Designing a minibinder for a Sophophora MD-2-related lipid-recognition domain-containing protein

Target sequence: MRTELFFIHFLVIIHLAKVVKPAVEFTNIICTSLDKTFSDFEYCYLKSINRTYKYFSLKVNLFKVPITSVKINLALYKRFNGYKPFLYNVTFDACKFLMNRKSQPVSLYFYEFFSSVSNMNHSCPYDHDLIMEKLTTDIINHRFTKILPFPDGDYMIKMHWFAYDINRAVFQIYFTKK

Starting binder, 78 residues: ENYLERKFREILKSYGITNIVRFELFENDEDGLLTAYLELKDGNFSFEFNFEKDLDEEEIEFVLKQFKKLMKLMKKKQ

Backbone model:
Amino acid sequence: MRTELFFIHFLVIIHLAKVVKPAVEFTNIICTSLDKTFSDFEYCYLKSINRTYKYFSLKVNLFKVPITSVKINLALYKRFNGYKPFLYNVTFDACKFLMNRKSQPVSLYFYEFFSSVSNMNHSCPYDHDLIMEKLTTDIINHRFTKILPFPDGDYMIKMHWFAYDINRAVFQIYFTKK
Amino acid sequence: ENYLERKFREILKSYGITNIVRFELFENDEDGLLTAYLELKDGNFSFEFNFEKDLDEEEIEFVLKQFKKLMKLMKKKQ
Repeated sequence: MRTELFFIHFLVIIHLAKVVKPAVEFTNIICTSLDKTFSDFEYCYLKSINRTYKYFSLKVNLFKVPITSVKINLALYKRFNGYKPFLYNVTFDACKFLMNRKSQPVSLYFYEFFSSVSNMNHSCPYDHDLIMEKLTTDIINHRFTKILPFPDGDYMIKMHWFAYDINRAVFQIYFTKK
Repeated sequence: ENYLERKFREILKSYGITNIVRFELFENDEDGLLTAYLELKDGNFSFEFNFEKDLDEEEIEFVLKQFKKLMKLMKKKQ
């Protein structure tokens, strides 16, 4: 076997590796406080290490602790001629969920996207700042392609945080599924 | 009785989803989408499942498949 044939096999392997890309890539993140007297984002950013390795981190300062009432709305949007609601829109009481995580498997499914990289890991009340560090697409990629798969395209997840039934913050994560 | 509503209800029954307070299929006036709305008895969880009107057969099959996957997830062990 000659070195030219080995080189050809190597080029084919490189080509196949390029074809096998992560299914989900983060493209943007927007964090908005709707009530800066209640809470505000100390930081919220997407860091791009390379084209396929991106993560986001955020920190929320809480100014009116302890917090005993939290509701989360999480909705999926797909880009057509603009972003439109697409399939999933889920609402749950986060404080009750955190007391018994297994009681609501759908809420648990979404919580597990970020729970391992955050300090939002105990039941209410909350009396410390909220931190999420270096969330990557690794765990999200499996869940969005295998458990609840959906078509290729451009997407946005919009998350509303309600404390005491008032919308306090909006969190928008943009990503592409290929 | 709407075909999609009947299929959604059959899926709910087949997965043994109980404690349902409300299940409805309706058109949302603001965006013109169809919404399958489900609310559970504990009052701590609800969801909407949004999709276009006038889907063809293949699109309907996709929507029903996605709903089944979500119900399978909901049936998962507590």

The site combines a target strand running from K84 to D93 with nearby helices and loops, including V106, Y109 and the stretch from I147 to P151. The binder's strand 3 pairs with that strand through backbone hydrogen bonds at N44, S46, E48 and N50, while its helix 2 covers the adjoining, largely nonpolar surface. All structures and binding outcomes here are computed rather than measured. Each mutant is built from and compared with the incumbent, the best design so far.

1. The Q66E mutant's predicted affinity for the target decreases. In helix 2, Q66 hydrogen-bonds to the target's Y88 and the backbone of P149. Glutamate keeps only the Y88 bond, probably because it cannot donate to a carbonyl, and it brings a charge into a greasy patch.

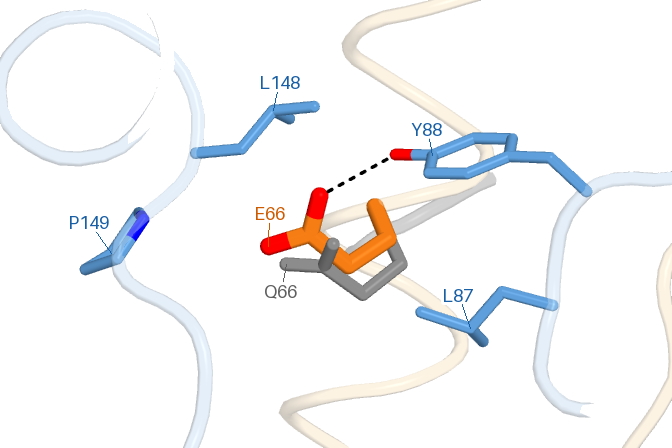
Q66E near target L87, Y88, L148 and P149, with the old side chain gray, the new one orange and target residues blue. Here and below, any dashes link polar atoms that lie close in one sampled model; the text counts only contacts that most of the models share.

2. D31N, compared with the incumbent, produces equivalent modelled binding. This loop residue only grazes the target's P85 in either form, so its charge seems to matter little.

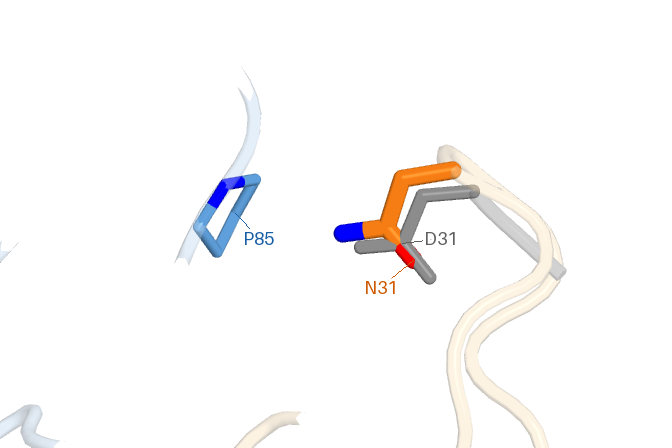
D31N beside target P85.

3. Predicted binding after F49L/E52I/L73M is reduced. On strand 3, L49 still touches the target's L87 and Y88. Loop residue 52 trades a salt bridge with target K84 for contact with F80, and helix residue 73 leaves V106 and Y109, merely brushing P105. Binder Q66 also loses its bond to P149. Poorer nonpolar packing is a plausible cause, but no replacement is isolated.

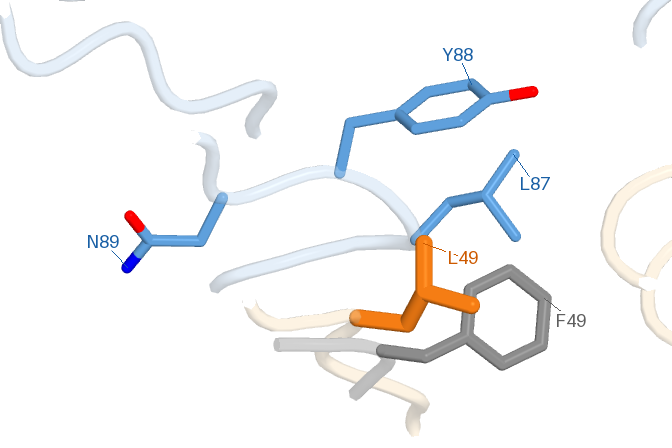
F49L with target L87, Y88 and N89.

4. The E48L/Q66L/K69Y combination is neutral with respect to predicted affinity. L48 keeps the backbone bond to target N89 and adds packing there. L66 exchanges hydrogen bonds for contact with the target's L87, Y88, L148 and F150, while Y69 moves from P149 to Y109 and I147. The new packing may offset the lost bonds.

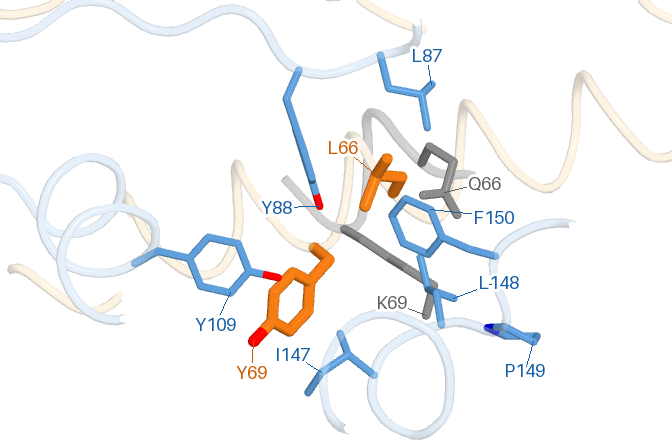
Q66L and K69Y among target L87, Y88, Y109 and I147 through F150.

5. The F49K mutant shows greatly reduced binding in the prediction. Lysine abandons the target's L87 and Y88 for F86, and the strand pairing slips: binder N44 now bonds to T91, and S46 to N89. A charged, flexible chain apparently cannot hold the register as the ring does.

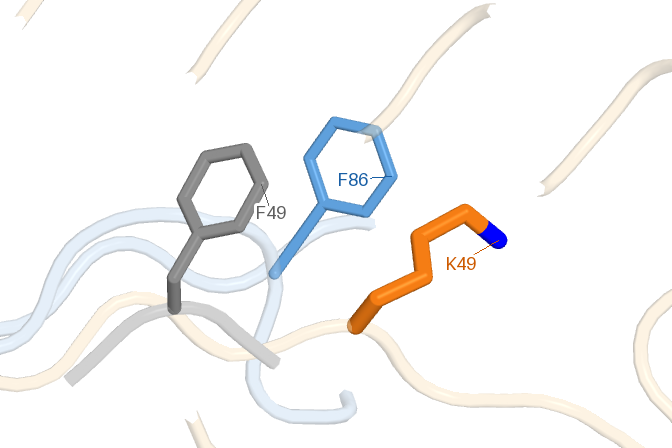
F49K near target F86, with the old binder laid onto the new pose.

6. The E48K/L70I mutant's computed affinity increases, making it the incumbent. K48 retains the backbone bond to target N89 and also rests against that residue. In helix 2, I70 stays on the target's Y88 but touches L148 instead of V106. Either the charge reversal or the altered packing could be responsible.

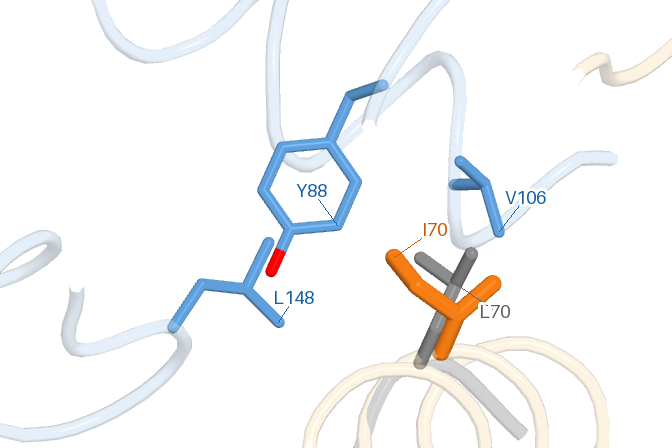
L70I with target Y88, V106 and L148.

7. N44D/K69R yields predicted binding equivalent to the incumbent's. D44 turns a hydrogen bond with target K96 into a salt bridge, but sits near the negative D93, so attraction and repulsion may cancel. R69 lies against the target's P149 just as lysine does.

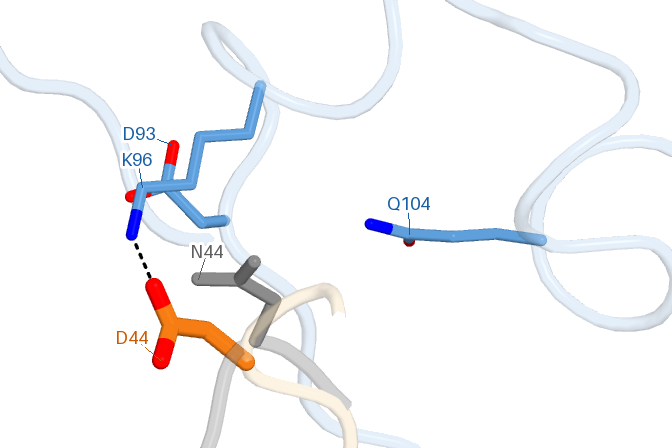
N44D near target D93, K96 and Q104.

8. Modelled binding after L33G/N44T/F62H is sharply reduced. G33, on strand 2, loses the target's P85. T44 gives up its bonds to D93 and K96 and just skims T91, while H62, in helix 2, leaves L87 and P151. With several supports gone together, the damage cannot be pinned on one.

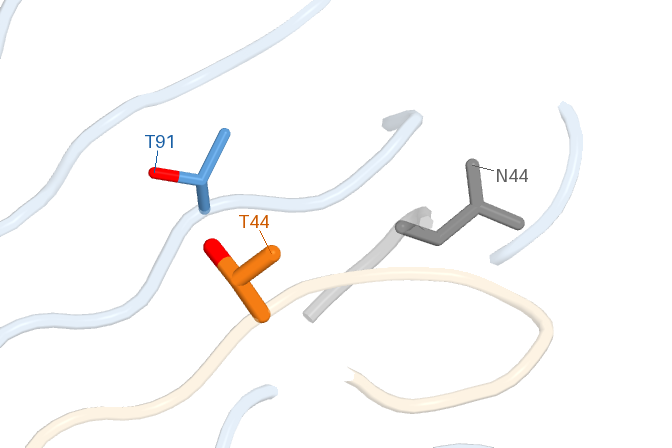
N44T near target T91, with the old binder laid onto the new pose.

9. The K77G replacement is predicted to be neutral for affinity. This lysine, at the end of helix 2, has no lasting hold on the target, and glycine only grazes the target's K102 and P105. There seems to be little to lose here.

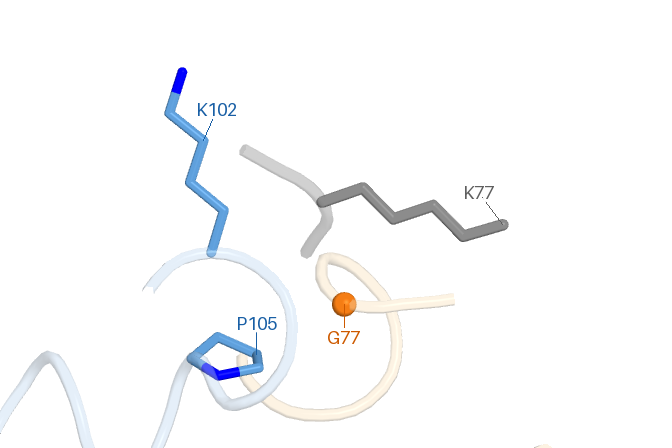
K77G near target K102 and P105, with the old binder laid onto the new pose.

10. The F45P/L73N mutant shows far weaker predicted binding, and no reliable complex emerges. In the incumbent, F45 covers the target's V90 and V106, and L73 meets Y109, I147 and L148. Proline likely distorts the pairing strand, while asparagine is a poor match for that nonpolar surface.

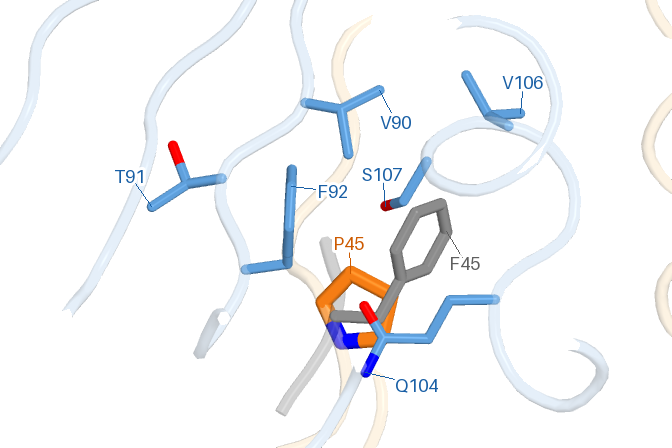
F45P with target V90, T91, F92, Q104, V106 and S107.

11. The F62M/I70K mutant's predicted affinity falls steeply, and its placement becomes uncertain. It removes the ring lying against target L87 and P151 and puts a charge where isoleucine meets Y88 and L148. Burying lysine is a likely cost, though methionine may contribute.

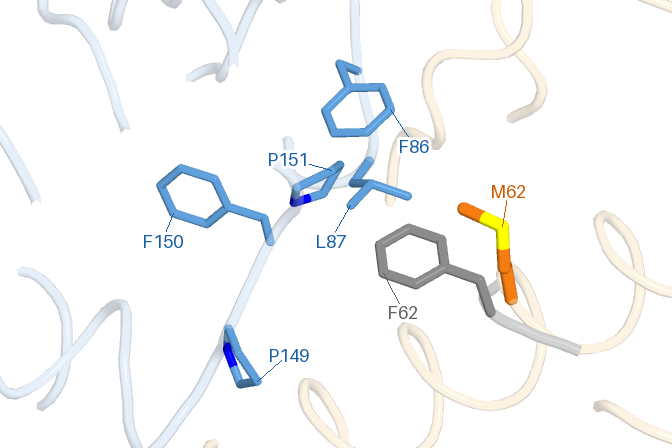
F62M near target F86, L87 and P149 through P151, with the mutant laid onto the earlier design's pose.

12. F49P/F62Y produces much looser modelled binding, again without a dependable pose. Proline removes the ring contacting target L87 and Y88 and constrains the backbone in the middle of the pairing strand. Tyrosine adds a hydroxyl at the position facing L87 and P151, but its own effect cannot be separated.

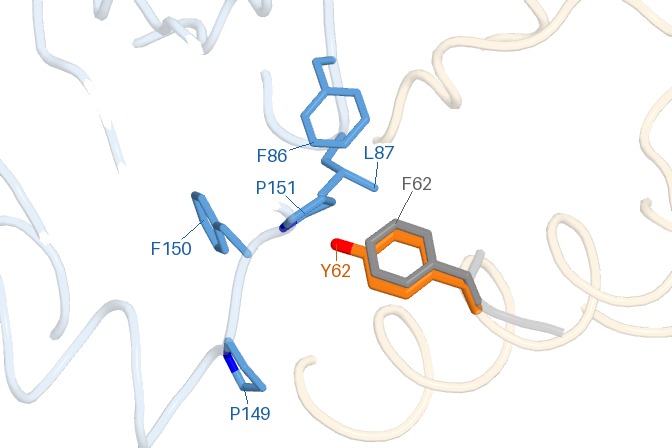
F62Y near target F86, L87 and P149 through P151.

13. Predicted binding after S46I is improved, and this mutant becomes the incumbent. Both residues make the same backbone bond to target T91, so the contacts do not explain the gain. Beta-branched isoleucine favors strand geometry and may steady the pairing edge.

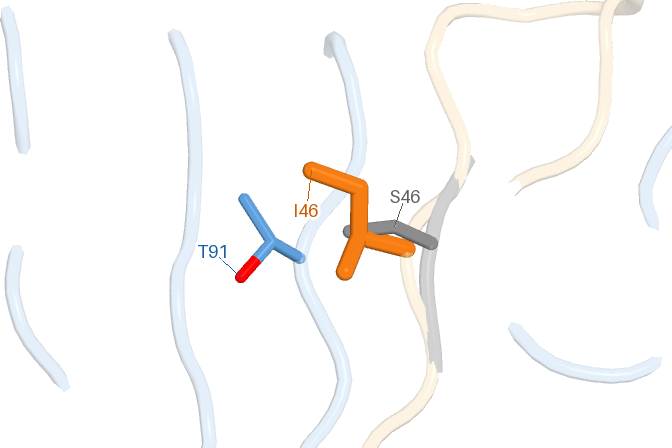
S46I opposite target T91.

14. The F47L/K69R/K77G combination enhances computed affinity and is carried forward. On strand 3, L47 gives up phenylalanine's packing with target Y88 and V90, only brushing N89 and V90. R69 stays on P149, and G77 skims K102, S103 and P105. Meanwhile, binder F45 gains target Q104 and Q66 gains L87, though I70 loses L148. Since K69R and K77G appear in neutral mutants above, the smaller residue 47 may be letting its neighbors settle, but it is never tested alone.

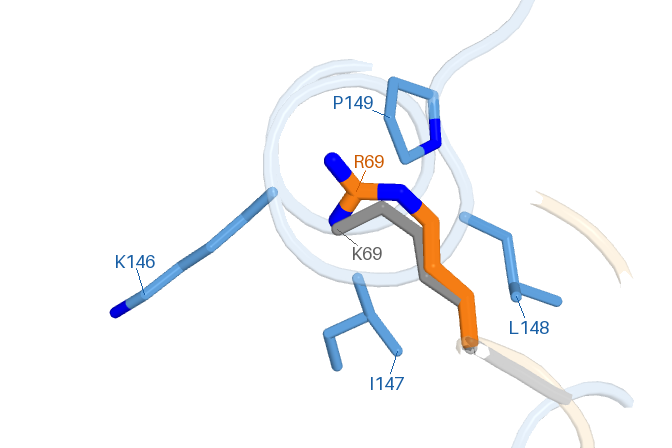
K69R beside target K146, I147, L148 and P149.

15. The N19G mutant shows unchanged binding in the model. Neither residue in this binder loop engages the target. Binder N44 loses its hydrogen bond to target K96, at no evident cost.

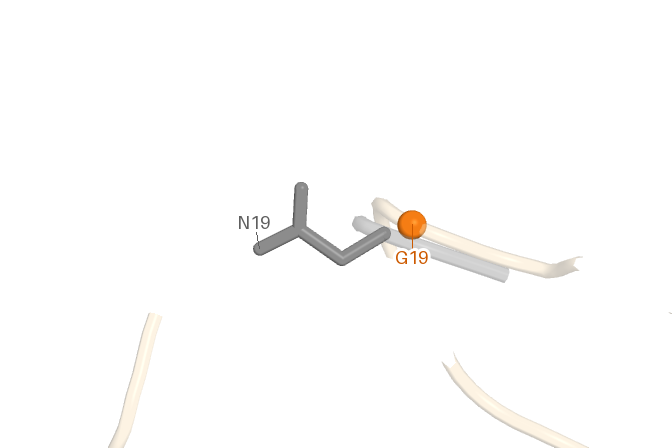
N19G, with no target residue close enough to draw.

16. The D31L/N44D/D54N mutant's predicted affinity is maintained. L31 sits more firmly against target P85, and loop residue 54 stays clear of the target. D44 again forms a salt bridge with K96 beside the like-charged D93, this time losing the backbone bond to D93. The gains and losses appear to balance.

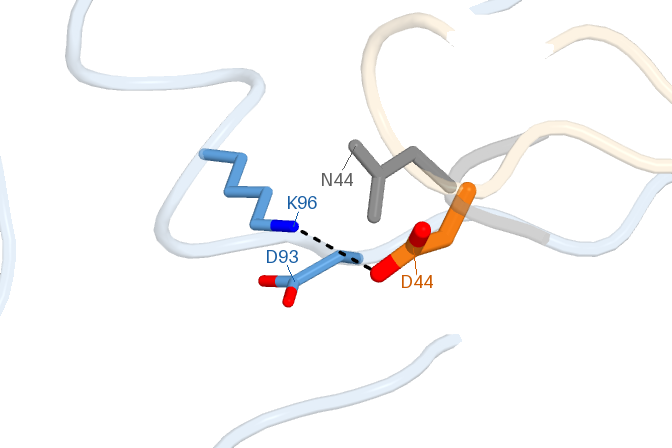
N44D between target D93 and K96.

17. E52L/K76L gives modelled binding on a par with the incumbent. L52 forfeits the salt bridge to target K84 and only grazes F80, while residue 76, late in helix 2, touches P105 in either form. The salt bridge looks dispensable, perhaps because water competes for it at the rim.

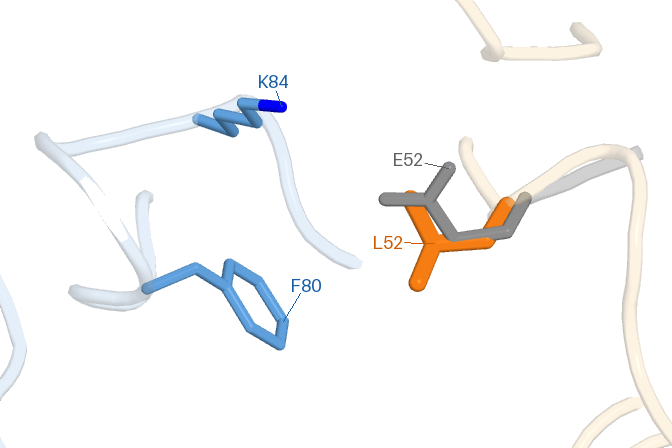
E52L near target F80 and K84.

18. Predicted binding after L33I/F49Y/E52K is essentially unchanged. I33 loosens its contact with target P85, and K52 leaves K84 for F80. Binder E30 picks up K84 and P85, while N44 loses its bonds to D93 and K96. Y49 preserves the packing with L87 and Y88, suggesting that either aromatic ring serves.

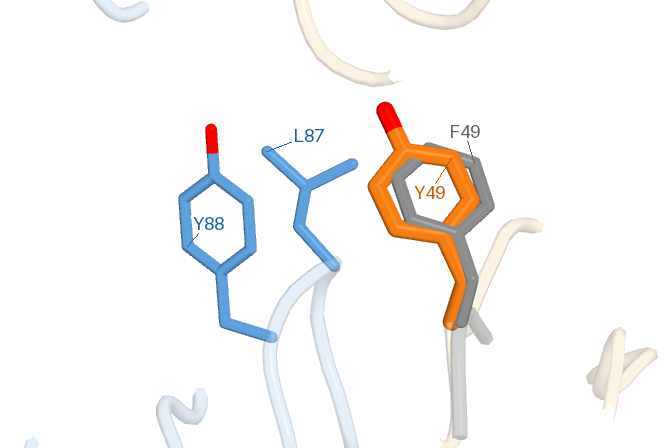
F49Y against target L87 and Y88.

The best design overall is mutant 14, which carries S46I/F47L/E48K/K69R/L70I/K77G. It has a confidently modelled interface and is predicted to bind far better than the starting binder.

Final sequence: ENYLERKFREILKSYGITNIVRFELFENDEDGLLTAYLELKDGNFILKFNFEKDLDEEEIEFVLKQFKRIMKLMKKGQ

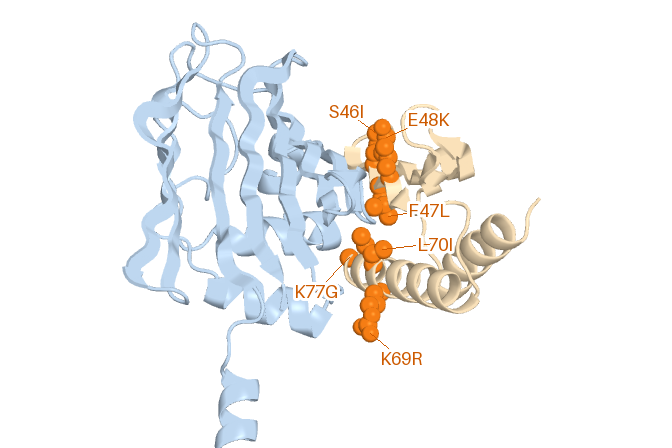
The final complex, with the target pale blue, the binder pale orange and side chains that differ from the start as orange spheres.

For this target, the predictions favor a well-formed binder strand paired with D93, T91, N89 and L87 through positions 44, 46, 48 and 50. Isoleucine is preferred over serine at 46, the only gain traced to a single replacement. Position 49 does best with an aromatic ring against L87 and Y88. L47, K48 and I70 belong to favorable combinations, although their individual contributions are unresolved.

Around that strand, the predictions favor keeping nonpolar side chains: F45 against the target's V90 and V106, F62 against L87 and P151, I70 against Y88, and L73 against V106 and Y109. Position 66 suits an uncharged residue, either glutamine for hydrogen bonding or possibly leucine for packing. Binder positions 19, 31, 52, 54, 76 and 77 look permissive, and changing salt bridges at the rim brings no clear benefit. The models argue against lysine at 49 and glutamate at 66 and, on the evidence of combined replacements, against proline in the pairing strand or polar and charged residues at 62, 70 and 73.